# Side-chain substitutions in a minibinder against a matrixin family metalloprotease

The target was a matrixin family metalloprotease from Actinomycetes, possibly a single domain of the protein.

Target sequence: MAYDPCRPIHYAIRPEHAPAGGDALVHEGFARLSDATGLQFVFDGPTDEWPSGDRAPFQPDRYGDRWAPVLVSWGTESEVPEFVTGIVGQAGSTAMSPPGSPAVFVTGAVDLDAAAFSGMLADEAGAAWARAVVLHELGHLVGLDHVADPGQLLYPTSSTVLDYAPGDLTGLAALGRGECVPEL

Starting binder sequence: VYKLIARKKNGKITIEAESDEALERLKEKGLSKAMIRQALYEESKSKAEILIFEYDEDKGELKLIKAEQ

Here is the predicted structure of the unmutated complex.
């Protein structure tokens, strides 16, 4: 399952709770993801949309007659209950299948723990880890699952790996060659 | 007049035609992007797992007629 490579993927950032330098890190992460996948990403500006587990992929009252942009949120534990478990980021995408066509992702969400990132961004070593978390979540956004190889960035737990490794890059390149579904 | 079925399962939303004949007619006439998005909007708002729409290809109209669990 992948995004349609035949059109740009829009994203918006909910600025509420954003740590200093956090939004710049997100933009850098999408640029790195674009290089790794060949997918095109377009920033649509800030949004007041709240993170939600049941987010609608089409919100015409908010975003007009198009798929909602990927929502990037700086969240708290009260807004994103999963952060109570100790994870500092999560991401996923919504797949759509029109009649007689394959399914492709049309939008998604990335939730980043605002307090955790504020802590990590306090120094250069922590900033490297913050970048690695963003890249890990963006891998999930475009369709990478967790892998069993601890030498890959998409290994489930934190490690010394701070960027996409060769196995990650092979997967990301394949996910950039998904189906064109122009009726979506 | 044909039925379209929007179904939500495992984080995936699909829209299906009621039959192979209906699918062939949809391919011939085209279902607009706006109508696909409207059907998915209705599914995303509903707690039902299945929504059934009636598509009038002569009028280009899509109408929600039933919701099922």
């Amino acid at each position: 399952m992948a995004y349609d490579p035949c059109r740009p993927i829009h994203y918006a950032i909910r600025p509420e709770h954003a740590p200093a330098g956090g939004d710049a890190l997100v933009h850098e992460g999408f640029a790195r993801l674009s290089d790794a996948t060949g997918l095109q990403f377009v920033f649509d500006g800030p949004t007041d949309e709240w993170p939600s587990g049941d987010r609608a992929p089409f919100q015409p009252d908010r975003y007009g007659d198009r798929w909602a942009p990927v929502l990037v949120s700086w969240g708290t534990e009260s807004e994103v209950p999963e952060f109570v478990t100790g994870i500092v980021g999560q991401a996923g995408s919504t797949a759509m299948s029109p009649p007689g066509s394959p399914a492709v992702f049309v939008t998604g969400a990335v939730d980043l723990d605002a307090a955790a990132f504020s802590g990590m961004l306090a120094d250069e070593a922590g900033a490297a880890w913050a970048r690695a978390v963003v890249l890990h979540e963006l891998g999930h956004l475009v369709g990478l699952d967790h892998v069993a190889d601890p030498g890959q960035l998409l290994y489930p737990t934190s490690s010394t790996v701070l960027d996409y490794a060769p196995g990650d890059l092979t997967g990301l390149a394949a996910l950039g060659r998904g189906e064109c579904v122009p009726e979506l | 007049v044909y039925k379209l079925i929007a179904r939500k399962k495992n984080g995936k939303i699909t829209i299906e035609a009621e039959s192979d004949e209906a699918l062939e007619r949809l391919k011939e006439k085209g279902l607009s992007k706006a109508m696909i998005r409207q059907a998915l909007y209705e599914e995303s708002k509903s707690k039902a797992e299945i929504l059934i729409f009636e598509y009038d290809e002569d009028k280009g109209e899509l109408k929600l007629i039933k919701a099922e669990q």

None of these binders was made or assayed, and all structures and effects on binding are predictions.

## Design 1: I13E + Y41W

Binder residues I13 (strand 2) and Y41 (helix 2) had no assignable contacts, because the starting design could not be placed reliably on the target. The double substitution ranked lower than the start and also lacked a dependable pose. Neither the added charge nor the larger ring could be singled out as the cause.

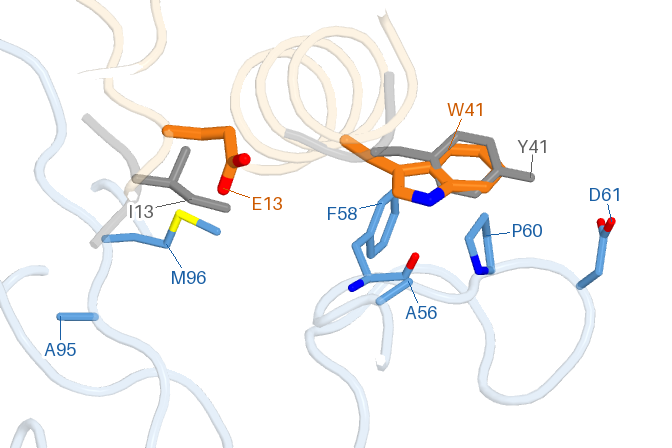
I13E + Y41W near target F58, P60, A95 and M96, with old side chains gray, new ones orange and target residues blue. Each close-up shows one of several predicted models, with close polar atoms joined by dashes; the text goes by what most predictions agree on, which may be fewer bonds.

## Design 2: L23K

L23, in the binder's helix 1, had no established target partner. Lysine here was computed to be unfavorable. The pose remained uncertain, so contacts offered no explanation, although a charged side chain may have been a poor replacement for a nonpolar one.

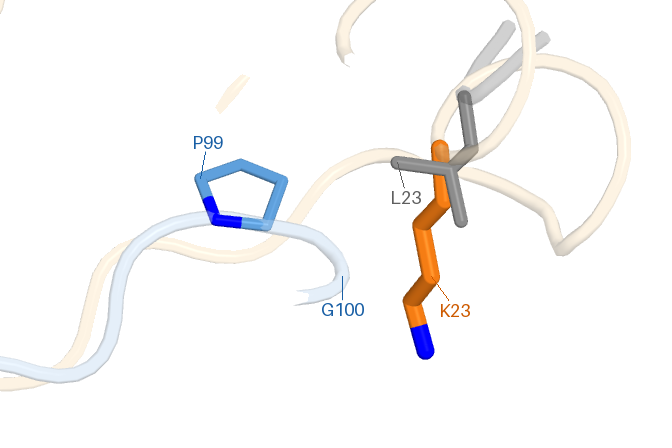
L23K with target P99 and G100.

## Design 3: R37E

This substitution reversed the charge of binder R37, a helix 2 residue with no defined contacts. It underperformed the start in silico. A preference for positive charge was possible, but the model gave no trustworthy interface to support it.

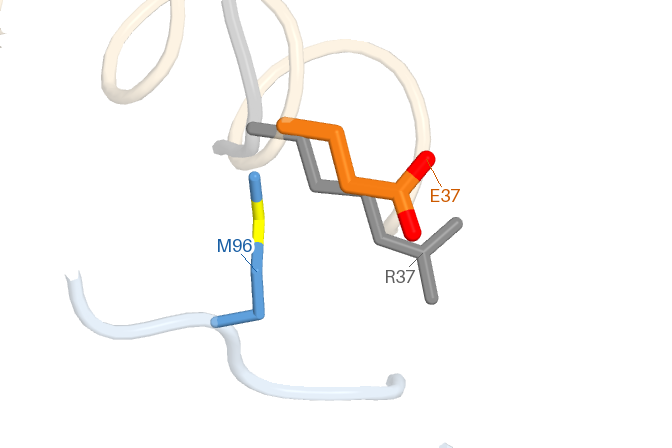
R37E near target M96, with the old binder superimposed on the new pose.

## Design 4: L40N + Y41W

Neither L40 nor Y41, neighbors in the binder's helix 2, had known partners. The pair ranked lower, again without a reliable pose. Asparagine removed nonpolar surface and tryptophan added bulk, but their effects could not be separated.

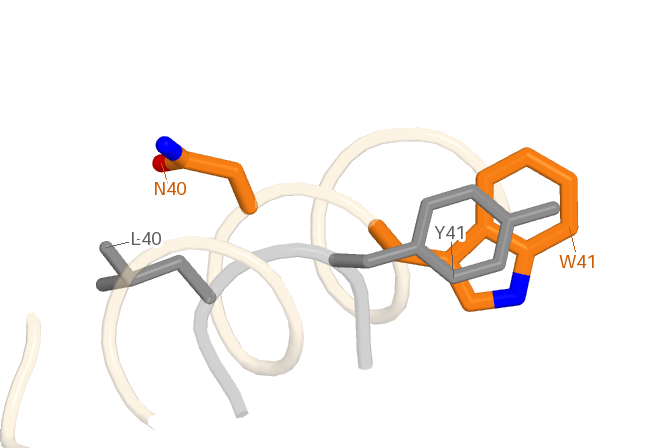
L40N + Y41W, with the old binder superimposed on the new pose and no target residue close enough to draw.

## Design 5: A17R + Y41F

Binder A17, in a loop, was changed together with Y41, and both lacked defined contacts. The combination was computed to be unfavorable. With the pose still unresolved, either the long, charged arginine or the loss of the tyrosine hydroxyl could have been responsible.

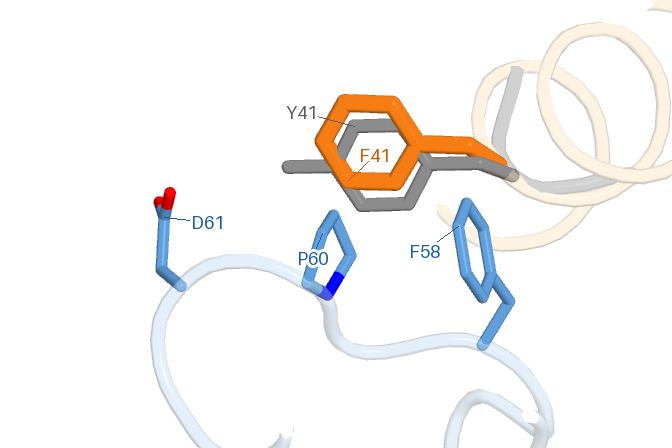
Y41F with target F58, P60 and D61.

## Design 6: A17G

The binder's loop residue A17, with no established partner, was replaced alone. Glycine ranked lower and yielded no dependable pose. Since the much larger arginine had also appeared in a lower-ranked design, no simple size trend emerged, and the start remained the running best.

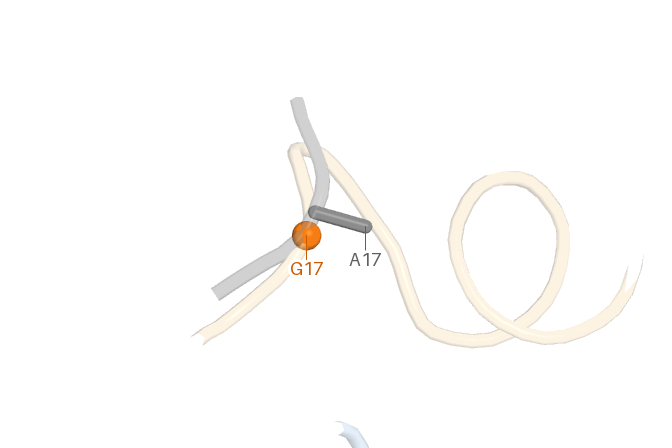
A17G, with no target residue close enough to draw.

## Design 7: K12V

K12, in the binder's strand 2, had no assignable contacts. Valine outperformed it in silico, and this design became the running best. The binder now adopted a credible pose, with V12 against target A95. Valine is β-branched and favors extended backbones, so it may have helped strand 2 lie alongside the target's A95–S97 strand while supplying a compact nonpolar contact.

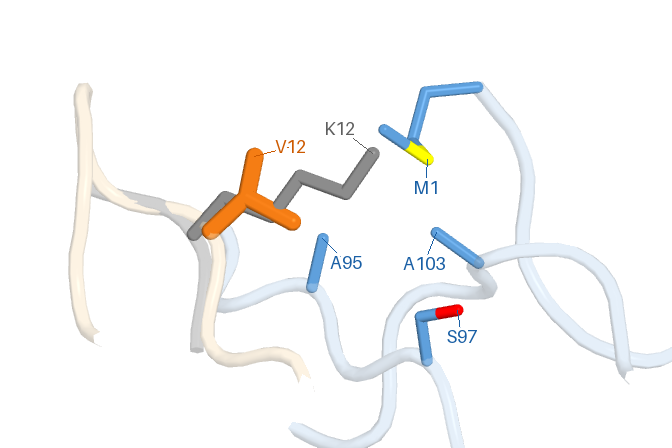
K12V with target M1, A95, S97 and A103.

## Design 8: T14Y

In the running best, binder T14 of strand 2 rested against target S97. Tyrosine was computed to be unfavorable, and the pose became uncertain again. The large ring probably fitted poorly where the small, β-branched threonine had sat beside the target strand.

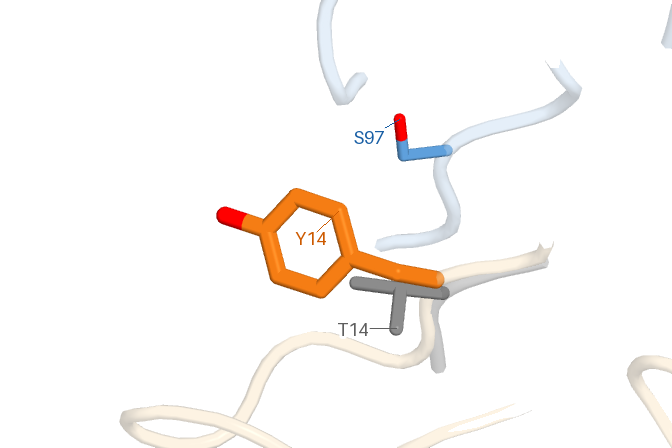
T14Y with target S97.

## Design 9: K3R + Y41I

Binder K3, in strand 1, made no persistent target contact, whereas Y41 lay against target F58 and P60. The pair ranked higher and was carried forward.

R3 likewise had no lasting partner, while I41 kept F58 and exchanged P60 for W67. Elsewhere, binder G11 gained a backbone hydrogen bond to target A95, and binder I36 lost contact with target E183. A compact aliphatic group may have suited the aromatic F58/W67 patch, although a contribution from R3 could not be excluded.

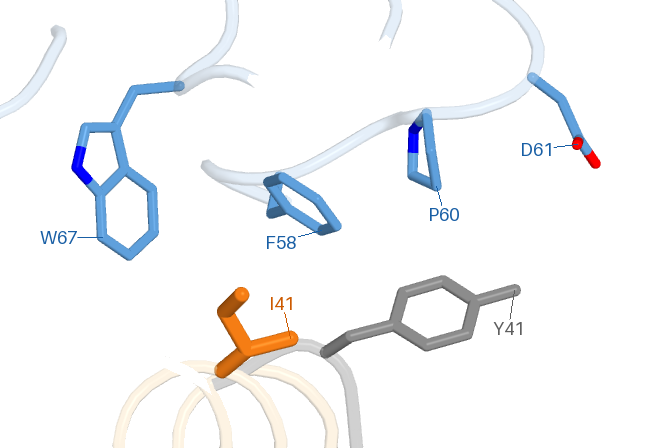
Y41I with target F58, P60, D61 and W67.

## Design 10: I15M

Binder I15, in strand 2, formed a backbone hydrogen bond with target S97 and touched P98 and P99. Methionine was computed to be favorable and entered the running best. It retained the hydrogen bond and P99 but not P98, while binder L40 lost contact with target M96. These losses did not explain the gain, though a more flexible nonpolar chain may have fitted better against the proline loop.

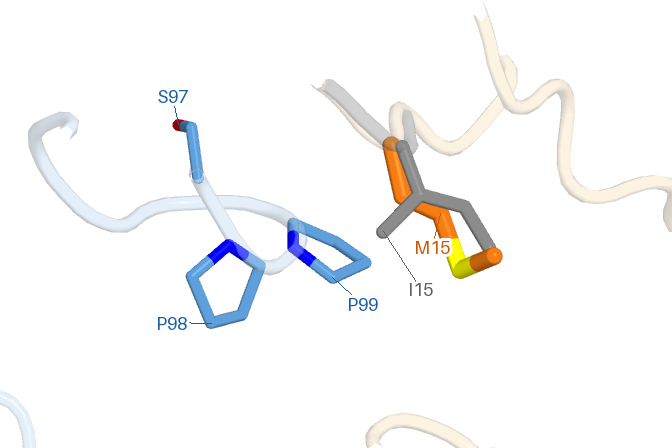
I15M with target S97, P98 and P99.

## Design 11: M15R + L40E

Binder M15 was backbone-bonded to target S97 and lay against P99, and binder L40 touched P98. The double substitution ranked far lower than the running best. No reliable pose survived. Both changes put charge against nonpolar proline rings, a plausible cause, but their individual effects were unresolved.

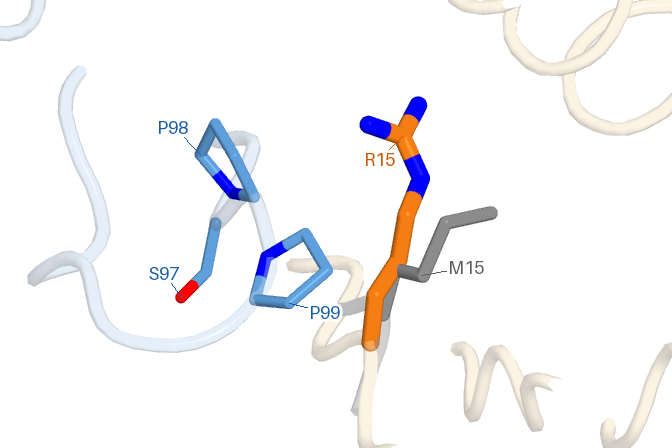
M15R near target S97, P98 and P99, with the variant superimposed on the earlier design's pose.

## Design 12: L40F

Binder L40, in helix 2, contacted target P98. Phenylalanine underperformed it in silico, despite reaching target W67, M96, S97 and L184 as well as P98. Binder I36 lost P98 and P99 and regained E183. The ring may therefore have shifted helix 2 against the proline loop, gaining contacts at a neighbor's expense.

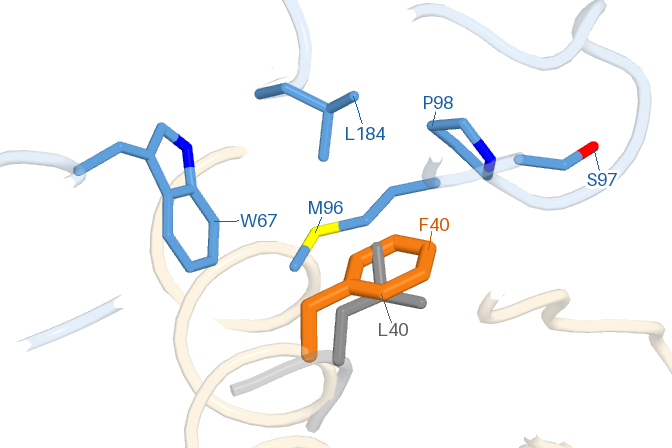
L40F with target W67, M96, S97, P98 and L184.

## Design 13: I13L

Binder I13 formed backbone hydrogen bonds with target A95 and S97 and packed against M96. Its isomer leucine ranked lower. All of these interactions persisted, so they did not account for the result. Isoleucine's β-branching may have better supported the extended backbone needed for strand pairing.

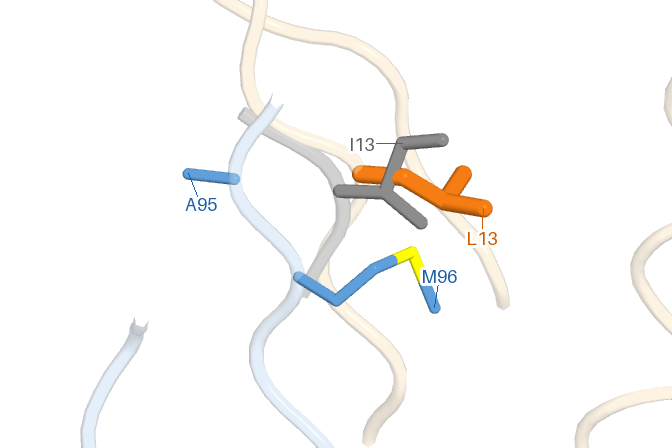
I13L with target A95 and M96.

## Design 14: I13W + L23F

Binder I13 paired with target A95 and S97 and touched M96, while binder L23 lay against P99. The two aromatic substitutions were computed to be strongly unfavorable, and the binder could no longer be placed with confidence. Crowding at either site was plausible. Tryptophan, like the glutamate and leucine tried earlier at position 13, also lacked β-branching.

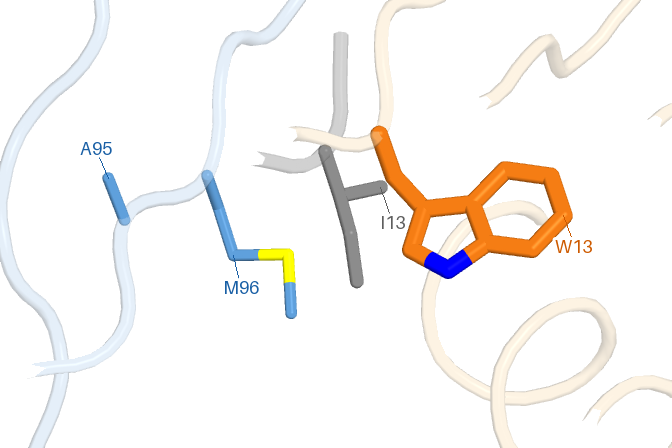
I13W with target A95 and M96.

## Design 15: K33N

Binder K33, in helix 2, touched target E183. Asparagine outperformed it in silico and joined the running best. N33 touched the same residue, leaving the gain unexplained by contacts. The lysine had formed no salt bridge there, so a shorter, neutral polar side chain may have sacrificed little.

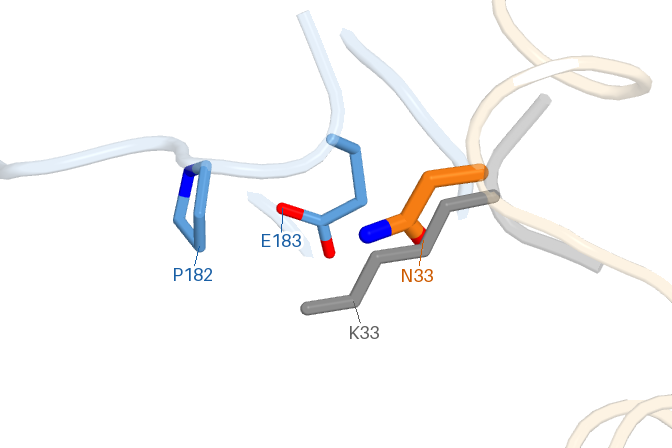
K33N with target P182 and E183.

## Design 16: M15L + L26M

Binder M15 hydrogen-bonded through its backbone to target S97 and touched P99, whereas L26, in helix 1, had no consistent target contact. The pair ranked higher and was retained.

L15 preserved both interactions, M26 also lacked a steady partner, and binder I36 regained contact with target E183. A subtle repacking of the binder may have helped, but neither substitution could be credited alone.

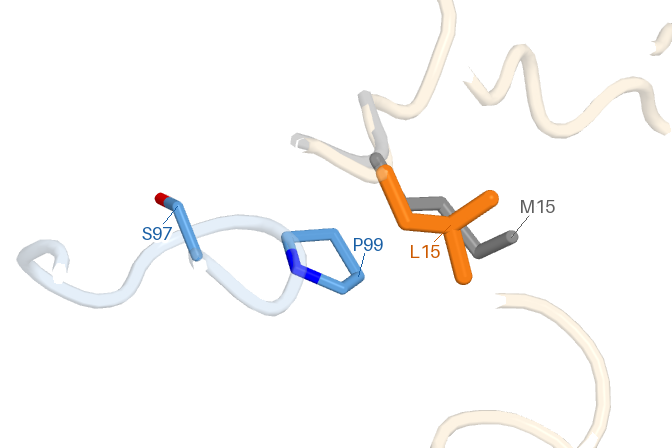
M15L with target S97 and P99.

## The resulting binder

Design 16 was the best overall, ranking far higher than the start and having a confidently predicted interface. Relative to the start, it carried K3R + K12V + I15L + L26M + K33N + Y41I.

Final binder sequence: VYRLIARKKNGVITLEAESDEALERMKEKGLSNAMIRQALIEESKSKAEILIFEYDEDKGELKLIKAEQ

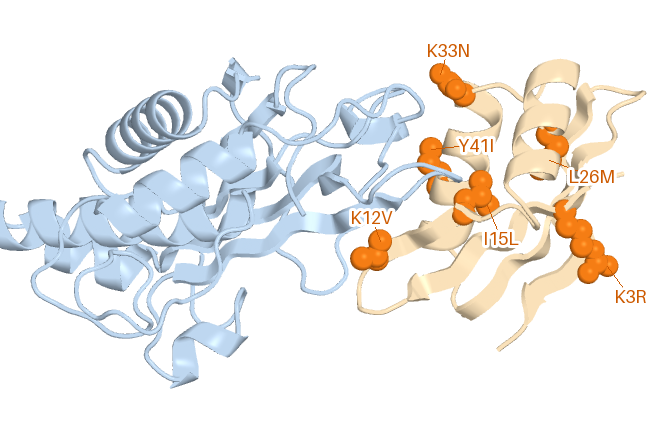
The final complex, with the target pale blue, the binder pale orange and side chains that differ from the start as orange spheres.

## What the predictions favored

The modelled interface centered on binder strand 2, which paired with the target strand through backbone hydrogen bonds from I13 to A95 and S97 and from L15 to S97. The predictions favored β-branched residues at positions 12–14: V12 against target M1, A95 and M96, I13 against M96, and T14 against S97. Position 15 suited a nonpolar side chain without β-branching, methionine or leucine, against target P99.

The helices supplied mainly aliphatic packing. Binder L23 met target P99, I36 met P98, P99 and E183, L40 met M96 and P98, and I41 met F58 and W67. Binder S44 touched target P57.

Positive binder residues complemented the target's acidic groups. K27 formed a salt bridge with E183, and R37 formed one with D65 while lying against W67 and L184, which may explain the earlier result for R37E. K27 was never varied, however, and neutral asparagine was preferred to lysine at position 33, also beside E183.

The predictions argued against large aromatic residues at binder positions 14 and 40, against losing β-branching at 13, and against positive charge at 23 or negative charge at 37. With less certainty, because the substitutions came in pairs, they also disfavored charge at 13, 15 and 40 and aromatic residues at 13, 23 and 41. Overall, they favored a well-paired strand flanked by moderately sized nonpolar side chains.